User: The target is antibiotic biosynthesis monooxygenase from Streptomyces.

Target sequence: MMTAVRVLLWHRAPAEGLAPLLTAYHEVSARLAGLPGLVRNELLVSPHDPDSVVIASEWADLTAYRAWEDDPAHRDISAPLRPFRDPERSPAWQVLEVVAEH

Starting nanobody, numbered sequentially rather than by an antibody scheme: EVQLQASGGGFVQPGGSLRLSCAASGATFSVIFSGWFRQAPGKEREFVSAIIKLSGETHYYADSVKGRFTISRDNSKNTVYLQMNSLRAEDTATYYCAWIVRPRGEPSGLYWGQGTQVTVSS

Structure prediction before any mutation:
Amino acid sequence: MMTAVRVLLWHRAPAEGLAPLLTAYHEVSARLAGLPGLVRNELLVSPHDPDSVVIASEWADLTAYRAWEDDPAHRDISAPLRPFRDPERSPAWQVLEVVAEH
Amino acid sequence: EVQLQASGGGFVQPGGSLRLSCAASGATFSVIFSGWFRQAPGKEREFVSAIIKLSGETHYYADSVKGRFTISRDNSKNTVYLQMNSLRAEDTATYYCAWIVRPRGEPSGLYWGQGTQVTVSS
């Protein structure tokens, strides 16, 4: 049985608002479509802090995530989102294994 | 399928005005985002203005266009408008409308119009 992985990537909307981040997210996500082991890809906005944005992905297992992370195209594909990374978080991401569910 | 039809560009003198429109058609969808970006030769595409609807509806403008440009939407025509007043040479660009919509039963998607040229020159 493979252990599913959740990846959380923290971002902040720029001063001109959410629009540049939303378009970058959709453009990047179109290029990610069909990647082996990518199960889910969502953009989440906090109702408590509308400038706080999390891109959450689910991967079938850590091997699939590492294959993406090690892909030579990784930097170029993800580049449009890089300007929006949350500068107050270090690191601005988390990779988590799912060890229990209900 | 969602299709976008943009219009309204042209040549205008500095200080003049133009109104861009962008109509969306296709399957039934809910609208998350409708707005404009622009790209001048040799420059990267930049945000101009958008209407974003999450829990409420908010209008956004890039600093360079605030006070001169006004975005509006006619929901009965599924059309977004950009009224551009007090135009300057630096507003010269190809203007692209963009919509983010969620068709019924499908993931959200980003759609782009074909672009319309705005040229501000004396």
């Amino acid at each position: 049985m493979m252990t599913a992985v959740r990846v959380l990537l923290w971002h902040r909307a720029p001063a001109e608002g959410l629009a540049p981040l939303l378009t970058a997210y959709h453009e990047v996500s179109a290029r990610l479509a069909g990647l082996p082991g990518l199960v889910r890809n969502e953009l989440l906005v906090s109702p408590h802090d509308p400038d706080s944005v999390v891109i959450a992905s689910e991967w079938a297992d850590l091997t699939a995530y590492r294959a993406w992370e090690d892909d030579p195209a990784h930097r170029d594909i993800s580049a449009p989102l890089r300007p929006f990374r949350d500068p107050e978080r270090s690191p601005a991401w988390q990779v988590l294994e799912v060890v229990a569910e209900h | 399928e969602v299709q976008l039809q943009a219009s309204g560009g042209g040549f205008v003198q500095p200080g003049g005005s133009l109104r861009l429109s962008c109509a969306a058609s296709g399957a039934t969808f809910s609208v998350i985002f409708s707005g404009w970006f622009r790209q001048a030769p040799g420059k990267e595409r930049e945000f101009v203005s958008a209407i974003i609807k999450l829990s409420g509806e908010t209008h956004y403008y890039a600093d360079s266009v605030k006070g001169r440009f006004t975005i509006s939407r006619d929901n009965s025509k599924n059309t977004v408008y950009l009224q551009m007043n007090s135009l300057r040479a630096e507003d010269t660009a190809t203007y692209y409308c963009a919509w983010i919509v969620r068709p019924r039963g499908e993931p959200s998607g980003l759609y782009w119009g074909q672009g319309t040229q705005v040229t501000v020159s004396s």

Reply: Every structure and outcome here comes from prediction, not from measurement.

User: The binder's Ile52, in CDR2, rests against target Leu18 and Ala19, and its Ile100, in CDR3, against target Leu22 and His26. How would Ile52 to Tyr with Ile100 to Gln change engagement?

Reply: It greatly weakens predicted engagement, and no reliable binding pose emerges. Disrupted hydrophobic packing is a plausible cause, though neither substitution can be singled out.

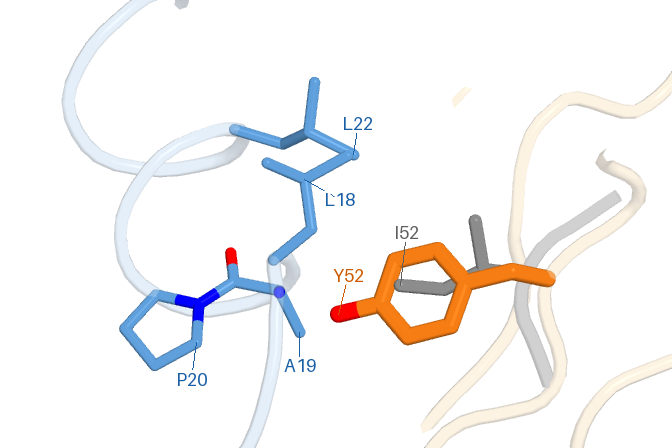
Ile52 to Tyr is overlaid on the parent's pose, with the old side chain gray, the new one orange, and target Leu18, Ala19, Pro20 and Leu22 blue. These views use one predicted model apiece and draw its polar contacts as dashes; a bond that most other predictions lack is treated as absent in the text.

User: Binder Leu110, in CDR3, lies against target Thr23, His26 and Glu27. Would you expect Leu110 to Glu to loosen the starting design's hold?

Reply: Yes, the modelled hold loosens sharply, leaving the binder's placement uncertain. A carboxylate probably packs poorly here and may repel target Glu27.

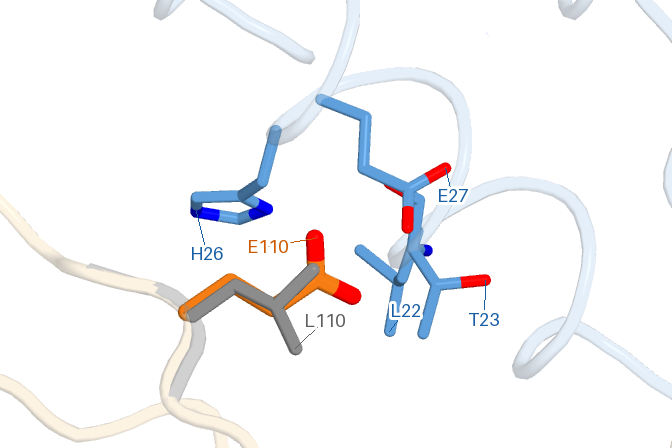
Leu110 to Glu is overlaid on the parent's pose beside target Leu22, Thr23, His26 and Glu27.

User: Binder Phe33, in CDR1, contacts target Ala19 and Thr23. In which direction does Phe33 to Gln push binding?

Reply: Upward, by prediction, and this mutant becomes the parent. Gln33 stays against target Ala19 and hydrogen-bonds to Thr23, while binder Ile52 loses target Leu18. The slimmer side chain may fit the target's helix better, with its amide partnering the threonine hydroxyl.

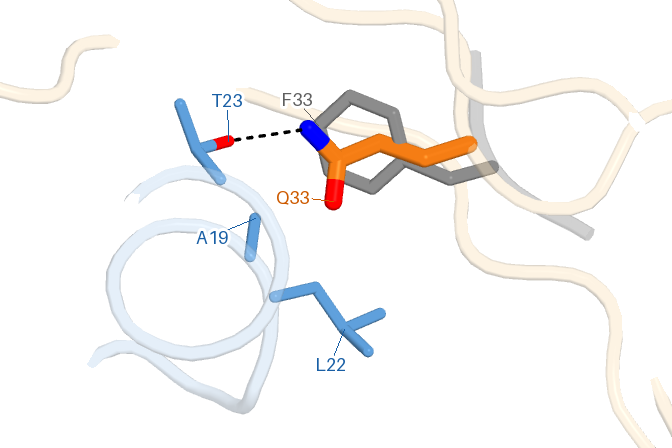
Phe33 to Gln is shown with target Ala19, Leu22 and Thr23.

User: Binder Gly109 grazes target His26, while Leu110 spans target Thr23, His26 and Glu27. Would a mutant with Gly109 to Ser and Leu110 to Ser outcompete the parent?

Reply: No, it is predicted to lose. Ser109 still only grazes target His26, and Ser110 keeps His26 alone, although binder Ile52 regains target Leu18. The shorter reach at 110 may be responsible, but the substitutions are not separated.

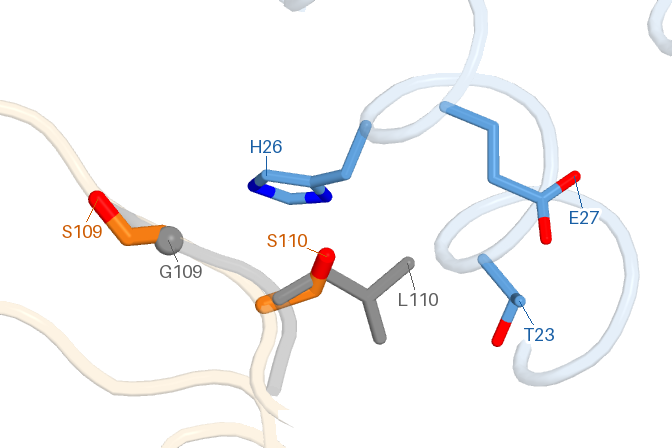
Gly109 to Ser and Leu110 to Ser are shown with target Thr23, His26 and Glu27.

User: In the parent, Ile52 rests on target Ala19. Rate Ile52 to Gln for its effect on binding.

Reply: Very harmful, the prediction suggests. Gln52 trades target Ala19 for Leu22, binder Tyr60 picks up Ala19, and binder Ser108 loses its hydrogen bond to target His26. A polar amide probably suits this nonpolar patch poorly and shifts the surrounding fit.

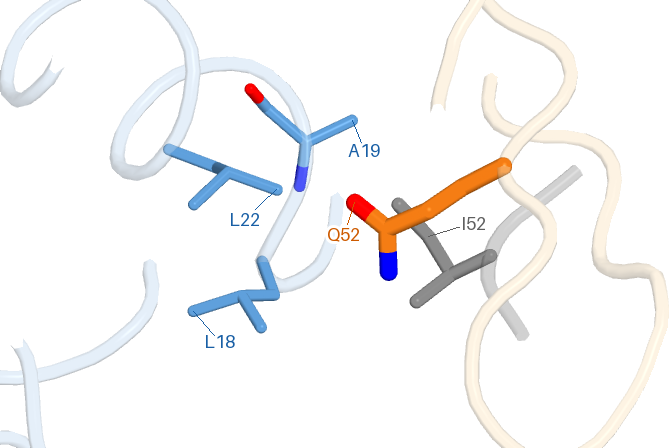
Ile52 to Gln is shown with target Leu18, Ala19 and Leu22.

User: Binder Ile100 contacts target Leu22 and His26. How would Ile100 to Arg change engagement?

Reply: Computed engagement becomes much weaker, with no trustworthy pose. Arginine is long and charged, so it is probably costly to bury against target Leu22.

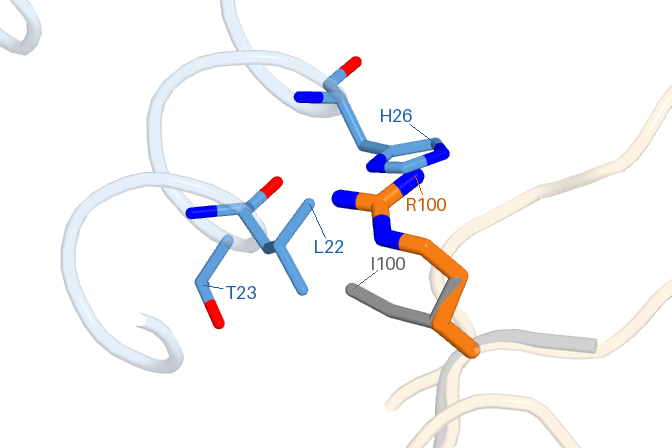
Ile100 to Arg is overlaid on the parent's pose beside target Leu22, Thr23 and His26.

User: Would you expect Ile52 to Met, at the binder's contact with target Ala19, to loosen the hold?

Reply: Yes, the predicted hold is far looser. With no dependable pose, contacts cannot explain why. Methionine is also nonpolar, so isoleucine's compact, branched shape may matter as well as its hydrophobicity.

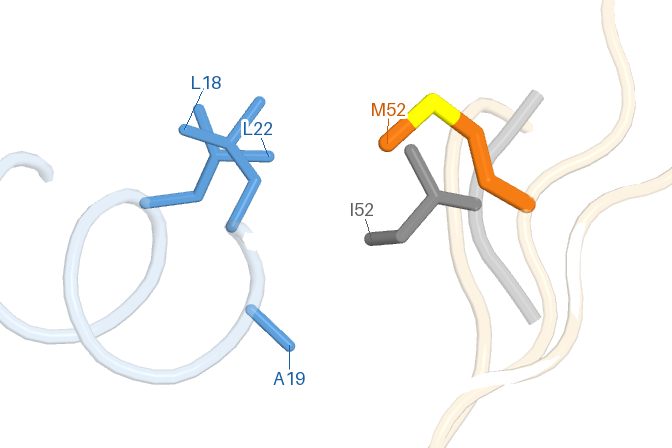
Ile52 to Met is overlaid on the parent's pose beside target Leu18, Ala19 and Leu22.

User: Binder Gln33 touches target Ala19 and hydrogen-bonds to Thr23, and binder Leu110 covers target Thr23, His26 and Glu27. In which direction does Gln33 to Val with Leu110 to Asn push binding?

Reply: Steeply downward in the prediction, which finds no convincing arrangement. Valine's side chain cannot hydrogen-bond, and asparagine lacks leucine's nonpolar surface, so either or both could be responsible.

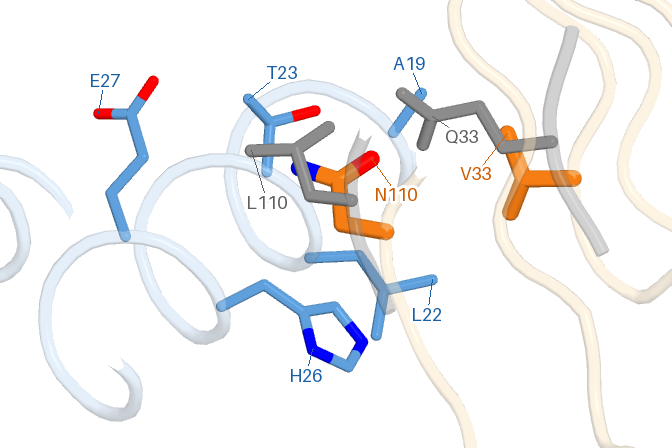
Gln33 to Val and Leu110 to Asn are shown with target Ala19, Leu22, Thr23, His26 and Glu27.

User: Take binder Leu110 alone, against target Thr23, His26 and Glu27. Would the Leu110 to Ile mutant outcompete the parent?

Reply: No, it is expected to lose. Ile110 keeps the same partners, while binder Ile52 gains target Leu18 and binder Trp112 gains target Glu27. These contacts do not explain the decline, though branching nearer the backbone may fit less comfortably.

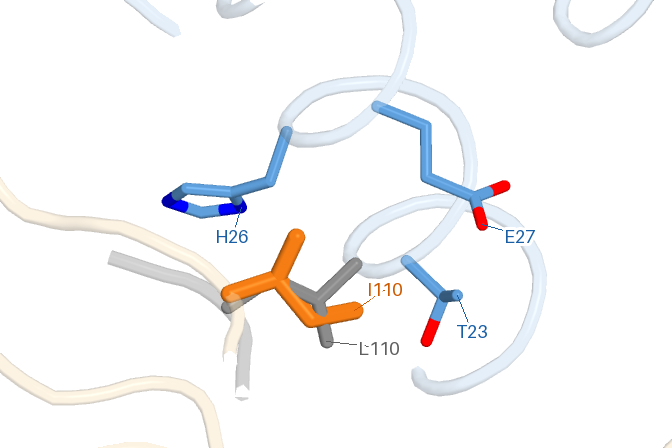
Leu110 to Ile is shown with target Thr23, His26 and Glu27.

User: Rate Leu110 to Gly, at that same contact with target Thr23, His26 and Glu27.

Reply: Most likely very harmful, as modelled. Gly110 merely brushes target His26, although binder Ile52 regains target Leu18. Removing the side chain probably leaves a gap against the helix and may make CDR3 floppier.

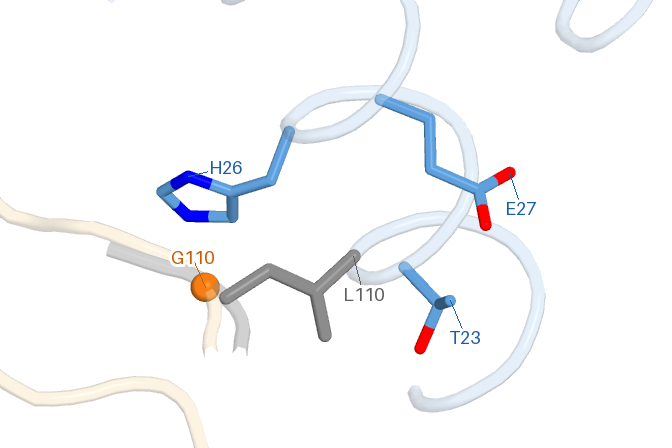
Leu110 to Gly is shown with target Thr23, His26 and Glu27.

User: Binder Gln33 meets target Ala19 and hydrogen-bonds to Thr23, while binder Gly109 skims target His26. How would Gln33 to Leu with Gly109 to Lys change engagement?

Reply: It strengthens predicted engagement, and both substitutions pass into the new parent. Leu33 gives up the hydrogen bond and nestles against target Ala19 and Leu22. Binder Phe37 gains target Ala19, and binder Ile52 gains target Leu18 and Leu22. A tighter hydrophobic cluster is a plausible reason. Lys109 only skims target His26, but its contribution cannot be excluded.

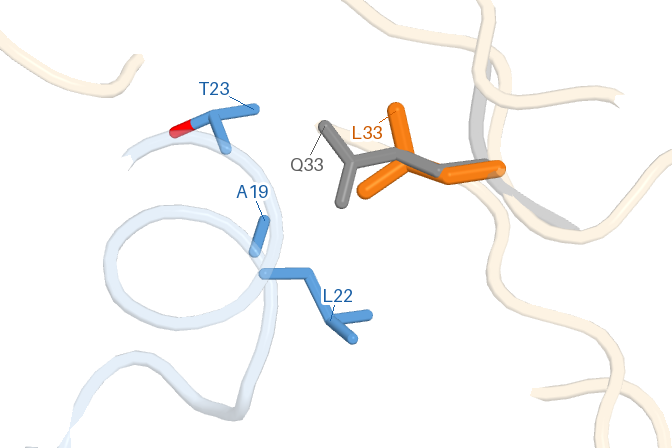
Gln33 to Leu is shown with target Ala19, Leu22 and Thr23.

User: Binder Leu33 now sits on target Ala19 and Leu22, and binder Leu110 on target Thr23, His26 and Glu27. Would you expect Leu33 to Trp with Leu110 to His to loosen the hold?

Reply: Yes, the computed hold loosens drastically, without a credible pose. Rigid rings may crowd the helix at either position, and histidine also adds polarity.

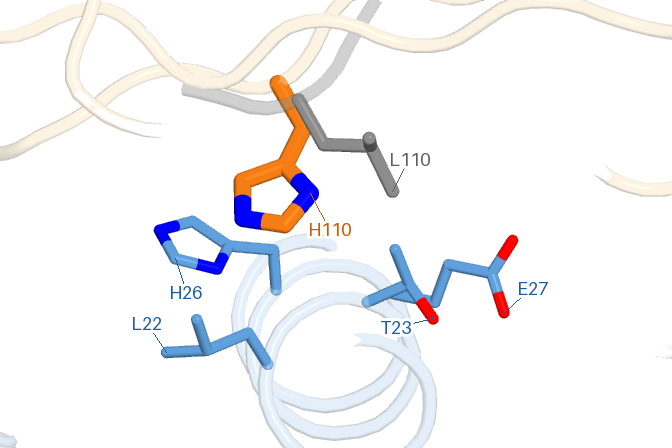
Leu110 to His is overlaid on the parent's pose beside target Leu22, Thr23, His26 and Glu27.

User: Binder Ser108, in CDR3, hydrogen-bonds to target His26, and binder Leu33 contacts target Ala19 and Leu22. In which direction does Leu33 to Ile with Ser108 to Asn push binding?

Reply: Far downward, by prediction. Ile33 keeps the same partners, but Asn108 loses the hydrogen bond and scarcely reaches target His26. Binder Phe37 also loses target Ala19, and binder Ile52 loses target Leu22. The missing bond, the looser cluster or both may account for it.

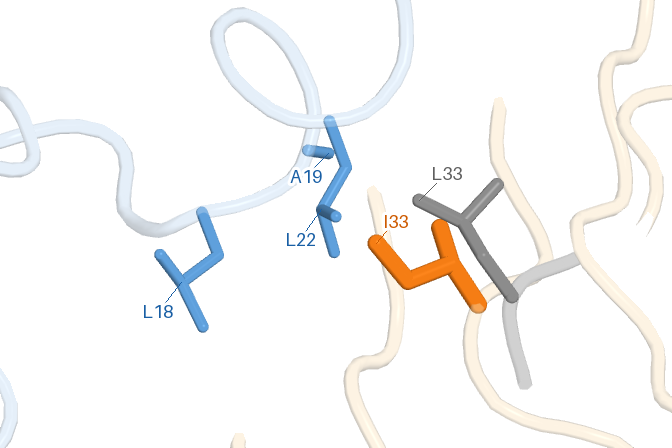
Leu33 to Ile is shown with target Leu18, Ala19 and Leu22.

User: In CDR2, binder Ala50 just brushes target Ala19, and binder Ile52 contacts target Leu18, Ala19 and Leu22. Would a mutant with Ala50 to Pro and Ile52 to Pro outcompete the parent?

Reply: No, it is predicted to lose by a wide margin, and its placement is unresolved. Proline restricts the backbone and removes an amide hydrogen, so either substitution could distort the strand entering the loop.

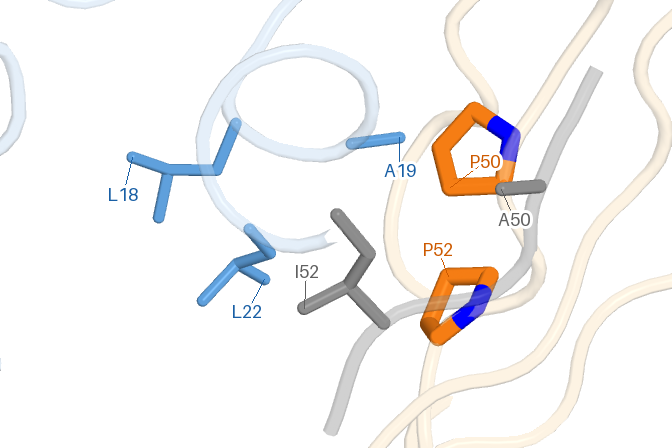
Ala50 to Pro and Ile52 to Pro are overlaid on the parent's pose beside target Leu18, Ala19 and Leu22.

User: Rate Leu33 to Lys, where the binder meets target Ala19 and Leu22.

Reply: Strongly harmful to predicted binding, with no reliable complex to inspect. Since neutral, polar glutamine is accommodated here, lysine's charge or length is the likelier problem.

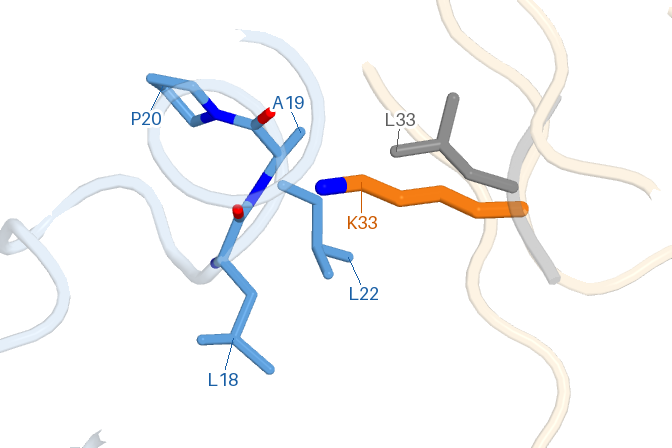
Leu33 to Lys is overlaid on the parent's pose beside target Leu18, Ala19, Pro20 and Leu22.

User: Binder Ala50 makes only glancing contact with target Ala19. How would Ala50 to Val change engagement?

Reply: It weakens modelled engagement. Val50 presses against target Ala19, but binder Phe47 loses target Pro20. The added bulk may displace neighbouring framework packing.

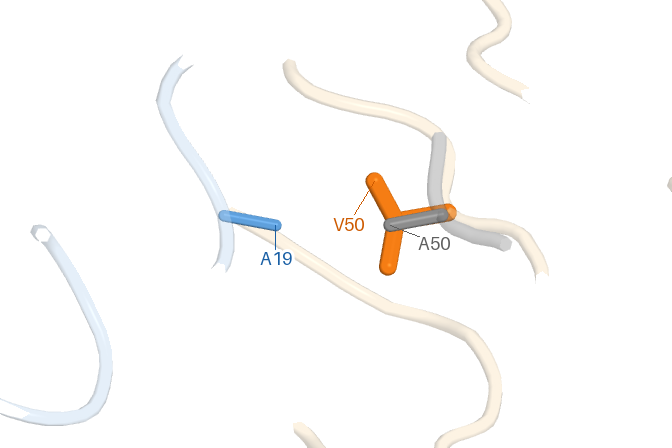
Ala50 to Val is shown with target Ala19.

User: Which design comes out best overall?

Reply: The one carrying Phe33 to Leu and Gly109 to Lys relative to the start. It is predicted to bind far better than the starting nanobody, with a confidently modelled interface.

Final sequence: EVQLQASGGGFVQPGGSLRLSCAASGATFSVILSGWFRQAPGKEREFVSAIIKLSGETHYYADSVKGRFTISRDNSKNTVYLQMNSLRAEDTATYYCAWIVRPRGEPSKLYWGQGTQVTVSS

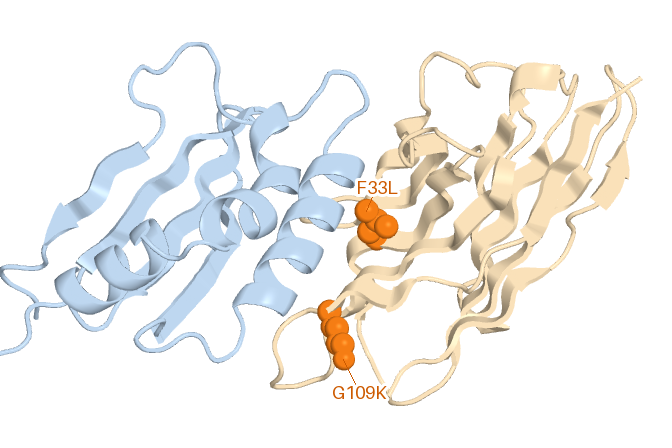
The whole final complex shows the target in pale blue and the binder in pale orange, with binder Leu33 and Lys109 as orange spheres.

User: What does this target want from a binder?

Reply: The predictions favor closely fitted aliphatic side chains along the target's helical stretch from Leu18 to Glu27. Binder Leu33 and Ile52 cluster over target Ala19 and Leu22, while binder Ile100 and Leu110 continue the packing across target Thr23 and His26. Position 33 appears to prefer a medium-sized, uncharged residue: glutamine beats phenylalanine, and leucine paired with Lys109 does better still. Isoleucine at 52 and 100 and leucine at 110 beat every replacement tried.

Around that core, the favored design keeps a small Ala50 and framework packing from Phe37, Phe47 and Tyr60. Binder Ser108 hydrogen-bonds to target His26, and target Glu27 takes a salt bridge from binder Arg45 and a hydrogen bond from binder Trp112. Of these surrounding positions, only 50 is tested alone.

The predictions argue against charge at 33, 100 or 110, a missing side chain at 110, a polar one at 52, extra bulk at 50 and paired prolines in CDR2. Even methionine at 52 and isoleucine at 110 lower predicted binding, so shape appears to count alongside hydrophobicity.